Minibinder design against a DUF3240 family protein

Target, a DUF3240 family protein from a Myxococcota bacterium (possibly one domain of it): MKCLSIVIHEAARENLVDQLSSNPAVRHWQVVQAQGRYTSGHLNPFETTSDKVSGNIPRVRFDILIDEQHIPPIVELLRMCKTCVKGRGLYWVTDLQDFGEF

Starting binder: VSEEERLERKRALFLASVVEQALEQGRSPEQVEKVLRAAEQAFENPEFAATILRFDDDQVRFFGRRFAHMELRKQ

This is the structural model for those sequences.
Amino acid sequence: MKCLSIVIHEAARENLVDQLSSNPAVRHWQVVQAQGRYTSGHLNPFETTSDKVSGNIPRVRFDILIDEQHIPPIVELLRMCKTCVKGRGLYWVTDLQDFGEF
Amino acid sequence: VSEEERLERKRALFLASVVEQALEQGRSPEQVEKVLRAAEQAFENPEFAATILRFDDDQVRFFGRRFAHMELRKQ
Repeated sequence: MKCLSIVIHEAARENLVDQLSSNPAVRHWQVVQAQGRYTSGHLNPFETTSDKVSGNIPRVRFDILIDEQHIPPIVELLRMCKTCVKGRGLYWVTDLQDFGEF
Repeated sequence: VSEEERLERKRALFLASVVEQALEQGRSPEQVEKVLRAAEQAFENPEFAATILRFDDDQVRFFGRRFAHMELRKQ
């Protein structure tokens, strides 16, 4: 079991919620509000005027508990579906030393 | 075994998984045909085919189901 973390623009949140809510391979997921900037200078067509004025881009981070064998297919699906992430997204995978419920 | 033969086998597995997902969701024959057509069109992209070749069979089945779910939401 690993944690897949996905950071996307807030406007793409419902697309990913839909994918995760109907996915039987997903044990648990949660959403965290985040702010950030791209350091590469890429234009994001989903940036609002408010995003440009504030200098911070509103994002959400999904933290997803899932078996590692399912991670590559999910990542590739998101890479192929530009509208699912609405511009640029980031992901990383974290090993879980321990996992449980109270 | 040739890469073309491996791709054809994985393509068949992917398409079967797409149809299976649509049927499990109770979709009409017309909706099943639409999503199958979208899945077939995806293979016109060589990057898609290369991706499928990197997956093992269980990953191809999983990918097919998630592809179909995504496409069925668009209708």

The site spans two target stretches: a helix and loop from Glu14 to Ala25, and a mostly helical segment from Gln69 to Cys84. The binder meets it with helix 3, helix 4 and the loop between them. All structures and binding effects here are computed rather than measured, and may be mistaken.

Each round makes replacements in the parent sequence, the best design up to that point.

Round 1. For binding to the target, Phe63Met+Arg73Glu is predicted to be strongly detrimental. In the parent's helix 4, Phe63 packs against target Pro73, Glu76, Leu77 and Met80, and Arg73 forms a salt bridge with target Asp18. The variant has no reliable pose. Glutamate could repel Asp18, but neither replacement can be blamed individually, and both are dropped.

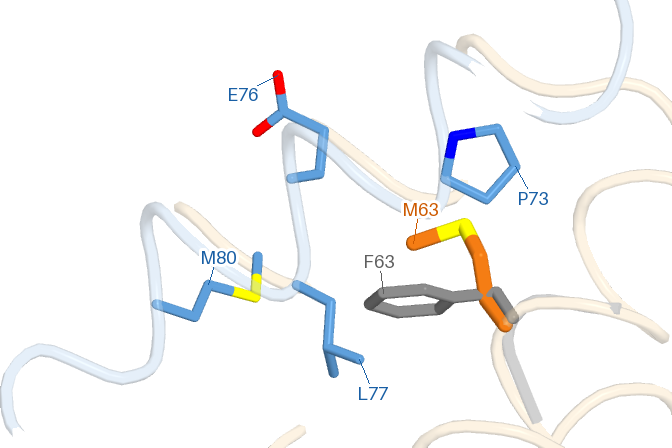
Phe63Met laid onto the parent's pose near target Pro73, Glu76, Leu77 and Met80, with the old side chain gray, the new one orange and target residues blue. Only one of the repeated predictions is pictured each time, with dashes for its possible hydrogen bonds; some don't hold up in repeat predictions, and the text doesn't count them.

Round 2. Phe55Leu on the binder: predicted binding far down against the parent sequence. From the loop, Phe55 covers target Pro72, Pro73 and Glu76; with leucine, the complex cannot be modelled confidently. Aromatic rings stack well on prolines, and the smaller leucine probably cannot supply that flat surface. Phe55 stays.

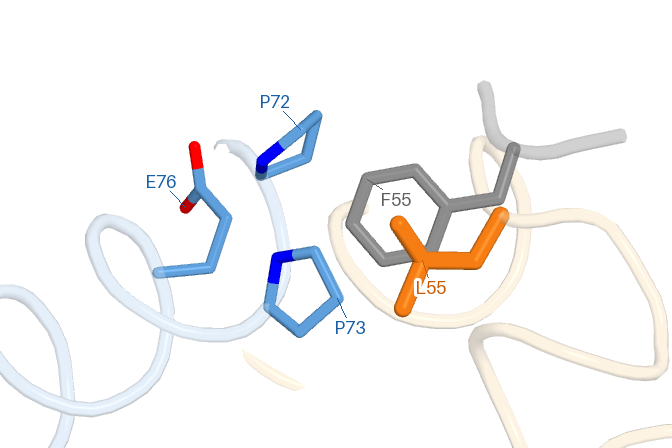
Phe55Leu beside target Pro72, Pro73 and Glu76.

Round 3. Arg66Ser is likely a setback. Arg66, in helix 4, hydrogen-bonds to the backbone of target Gln19 and Ser22, makes a further bond to Ser22 and rests against Asn23. The serine variant's placement is uncertain. Serine is presumably too short to offer anything in exchange for those contacts, and it is not kept.

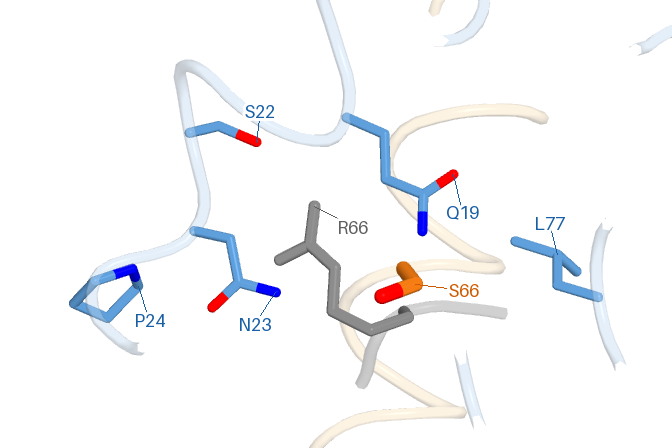
Arg66Ser with target Gln19, Ser22, Asn23, Pro24 and Leu77.

Round 4. For predicted binding, Phe67Tyr is very harmful. Phe67, in helix 4, only grazes target Leu77, yet adding a hydroxyl leaves no dependable pose. A polar group may be unwelcome in these nonpolar surroundings, though so light a contact does not explain so large a loss. Phe67 is retained.

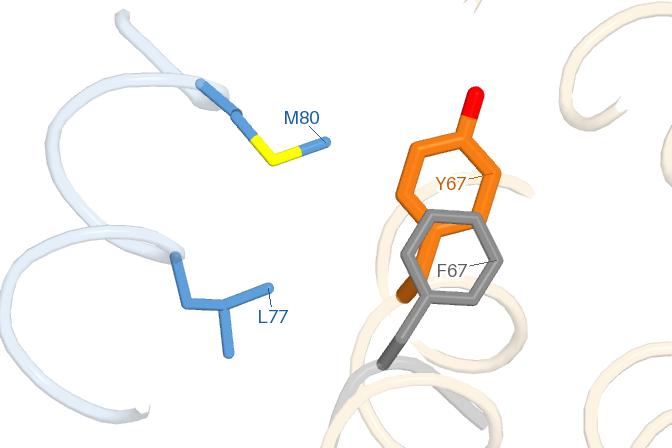
Phe67Tyr near target Leu77 and Met80.

Round 5. Glu47Trp on the binder: computed binding sharply down against the parent sequence. Glu47, in helix 3, has no consistent contact with the target, and the bulky aromatic variant docks without confidence. The contacts offer no explanation, and the replacement is discarded.

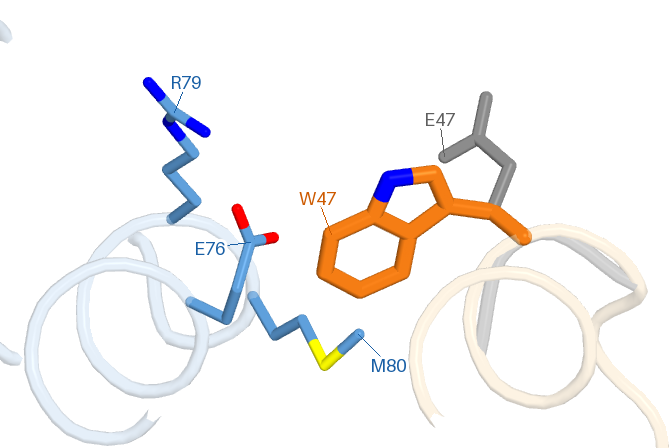
Glu47Trp laid onto the parent's pose near target Glu76, Arg79 and Met80.

Round 6. Phe67Met+His69Thr is likely a step backward. In the parent's helix 4, Phe67 brushes target Leu77, while His69 packs against and hydrogen-bonds to target Ser22. No trustworthy pose emerges for the pair. Threonine may fall short of Ser22, or methionine may stand in poorly for the ring; the effects cannot be separated. Neither is carried forward.

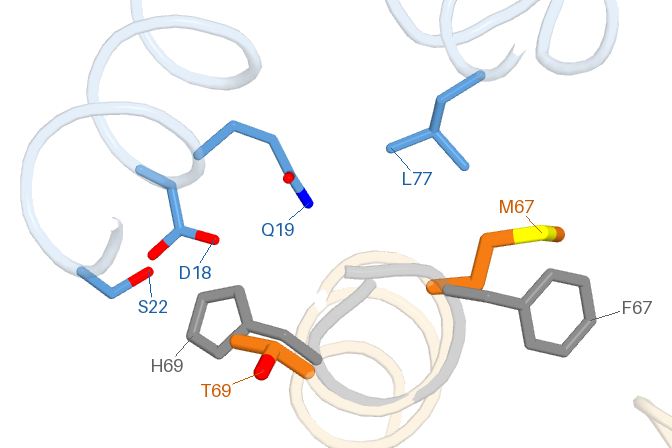
Phe67Met+His69Thr laid onto the parent's pose near target Asp18, Gln19, Ser22 and Leu77.

Round 7. For binding to the target, Arg54Met is computed to be severely detrimental. Arg54, in helix 3, makes only marginal contact with target Glu76, and the methionine variant has no well-defined pose. Opposite charges attract even without close packing, so losing the positive charge may be the cause. Arg54 stays.

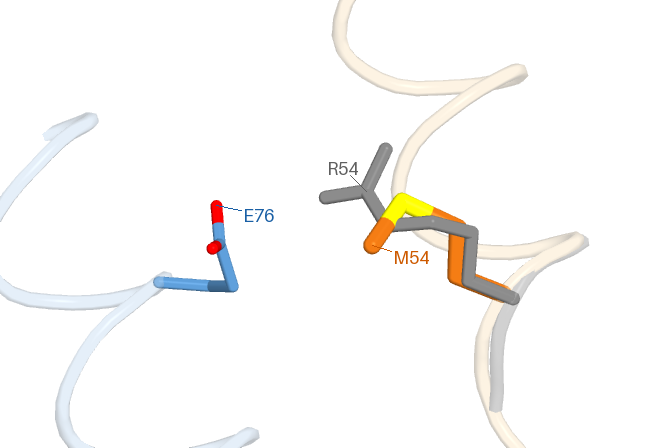
Arg54Met laid onto the parent's pose beside target Glu76.

Round 8. Phe48Tyr on the binder: predicted binding down against the parent sequence. Phe48, in helix 3, lies against target Met80; with tyrosine, the binder's position becomes uncertain. Methionine pairs well with an aromatic ring, and the hydroxyl may crowd this spot or be costly to bury. The parent is unchanged.

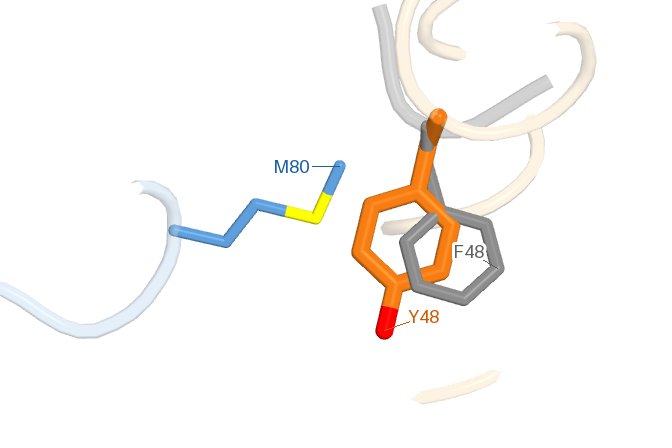
Phe48Tyr beside target Met80.

Round 9. Arg66Gln is likely a wash. Glutamine keeps the packing against target Asn23 but loses arginine's hydrogen bonds to Gln19 and Ser22. Meanwhile, binder His69 gains packing against target Asp18 and Gln19 and a hydrogen bond to the Asp18 backbone, which may compensate. Arginine's bonds appear replaceable, but glutamine is not adopted.

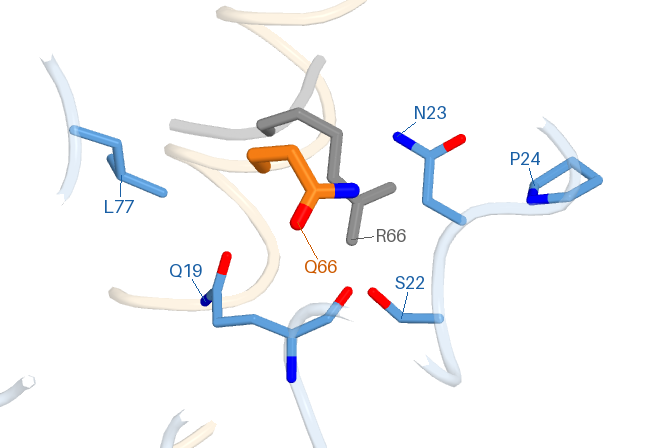
Arg66Gln with target Gln19, Ser22, Asn23, Pro24 and Leu77.

Round 10. For binding to the target, Arg66Leu is predicted to be beneficial. Leucine gives up the contacts with target Ser22 and Asn23, packs against Pro73 and Ile74, and hydrogen-bonds to Gln19 through its own backbone. Binder His69 also gains packing against target Gln19, Met70 reaches target Cys84, and Arg73 hydrogen-bonds to target Asn15. Burying a nonpolar side chain here seems worth more than arginine's polar bonds. This variant becomes the parent sequence.

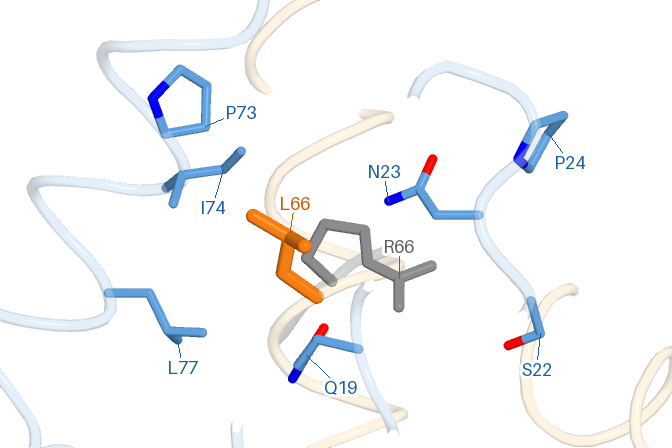
Arg66Leu with target Gln19, Ser22, Asn23, Pro24, Pro73, Ile74 and Leu77.

Round 11. Phe63Leu on the binder: modelled binding roughly flat against the parent sequence. Leucine still covers target Pro73, Glu76 and Leu77 but loses Met80, while binder Phe48 picks up target Glu76. A ring is apparently not essential here, although this does not settle methionine's part in round 1. Phe63 remains.

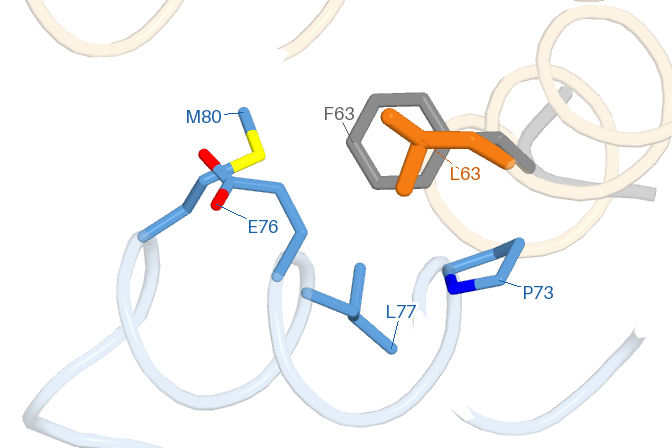
Phe63Leu with target Pro73, Glu76, Leu77 and Met80.

Round 12. Glu8Arg+His69Arg is likely an improvement. Position 8, in helix 1, has no lasting target contact before or after. At position 69, histidine's packing against target Gln19 and bond to Ser22 give way to an arginine that bonds to the Gln19 backbone and packs against Asn23. Arginine's long reach and multiple donors suit exposed backbone carbonyls, but the charge reversal at position 8 may also contribute. Both enter the parent sequence.

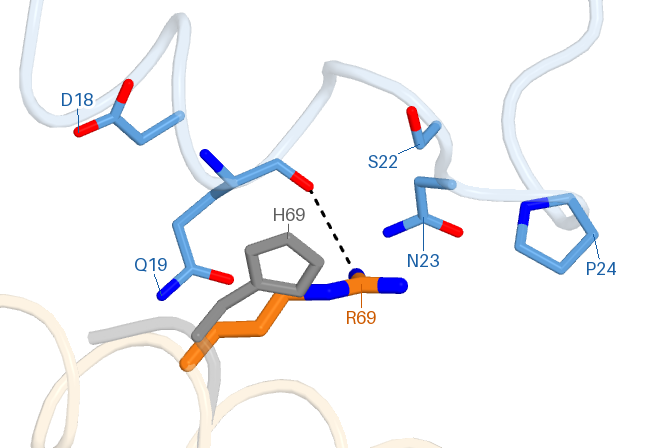
His69Arg with target Asp18, Gln19, Ser22, Asn23 and Pro24.

Round 13. For predicted binding, Gln25Arg is favorable. Gln25, in the binder's helix 1, has no stable target contact, and arginine just reaches target Asp18. Elsewhere, binder Leu66 gains packing against target Gln19, Arg69 bonds to the Asp18 backbone, and Arg73 packs against target Glu14. Added positive charge near this acidic patch may help helix 4 settle. The replacement joins the parent sequence.

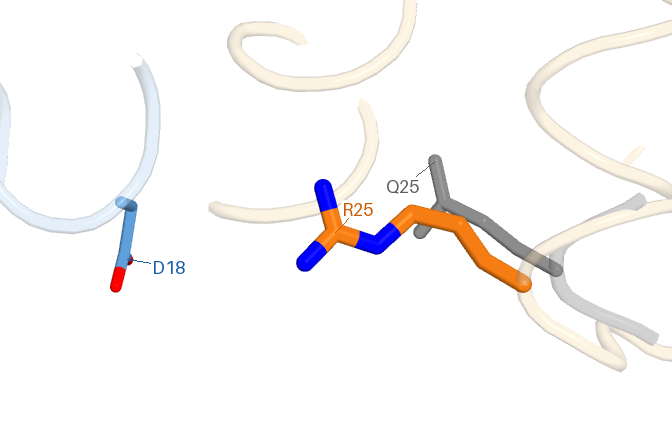
Gln25Arg near target Asp18.

Round 14. Leu66Val on the binder: predicted binding steeply down against the parent sequence. Leucine packs against target Gln19, Pro73, Ile74 and Leu77. Valine keeps only the Leu77 packing and the backbone bond to Gln19, and binder Arg69 also loses its packing against Gln19. Together with the serine and glutamine results, this suggests that length matters as well as nonpolar character. Leu66 stays.

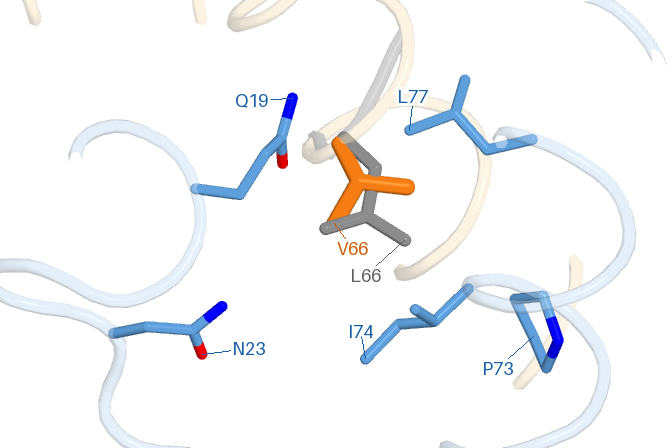
Leu66Val with target Gln19, Asn23, Pro73, Ile74 and Leu77.

Round 15. Arg69Ala is likely a setback. In this parent, Arg69 hydrogen-bonds to the backbone of target Asp18, Gln19, Ser21 and Ser22; alanine only packs against Gln19. Binder Leu66 also loses target Leu77. New contacts from binder Arg25 to the Asp18 backbone and from Phe62 to target Asn23 apparently do not make up the difference. The result supports a role for Arg69 itself, and it is retained.

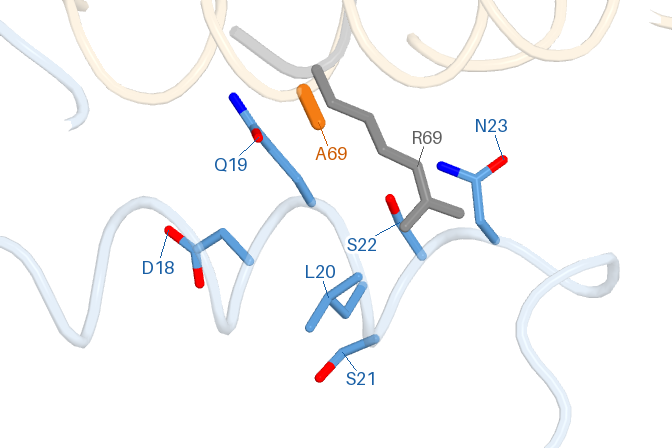
Arg69Ala with target Asp18, Gln19, Leu20, Ser21, Ser22 and Asn23.

Round 16. For binding to the target, Phe62Leu is predicted to be about neutral. Phe62, in helix 4, packs against target Ala25, His70, Pro73 and Ile74, and leucine keeps all but Ile74. A sizeable nonpolar side chain seems sufficient, and the parent is unchanged.

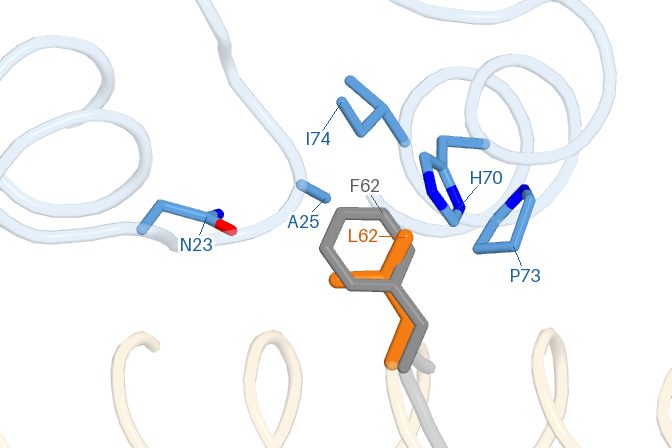
Phe62Leu with target Asn23, Ala25, His70, Pro73 and Ile74.

The best design is the round 13 variant, carrying Glu8Arg+Gln25Arg+Arg66Leu+His69Arg. Its interface is modelled with confidence, and it is predicted to bind far better than the starting binder.

Final binder: VSEEERLRRKRALFLASVVEQALERGRSPEQVEKVLRAAEQAFENPEFAATILRFDDDQVRFFGRLFARMELRKQ

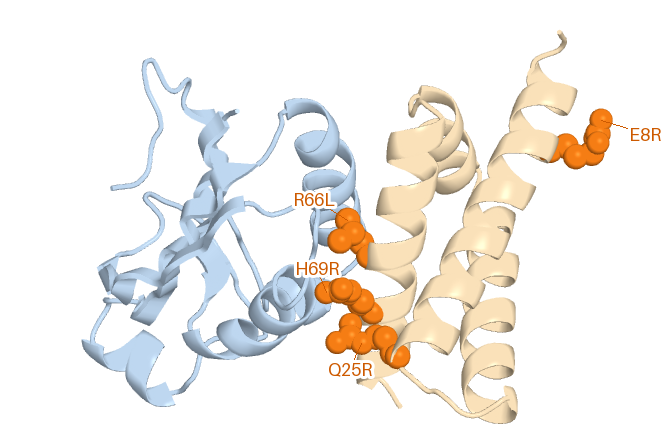
The final complex, with the target pale blue, the binder pale orange and the side chains that differ from the start as orange spheres.

The predictions favor broad nonpolar coverage of the target from Pro72 to Cys84. On the binder, that means phenylalanine at 55 over the two prolines, phenylalanine at 48 and 67 against Met80, and leucine at 66 reaching Pro73, Ile74 and Leu77. Positions 62 and 63 each accept phenylalanine or leucine. Binder Thr51, Gln59 and Met70 also contact this segment but were never varied.

Around that core, the predictions favor arginine: at 69 to bond with the backbone of the target's Asp18 to Ser22 stretch, at 54 for the final design's salt bridge with target Glu76, and at 25 near target Asp18. Binder Arg73 meets target Glu14 and Asn15, though neither it nor Arg8 was tested alone. They disfavor short side chains at 66 and 69, leucine at 55, tyrosine at 48 or 67, methionine at 54 and tryptophan at 47.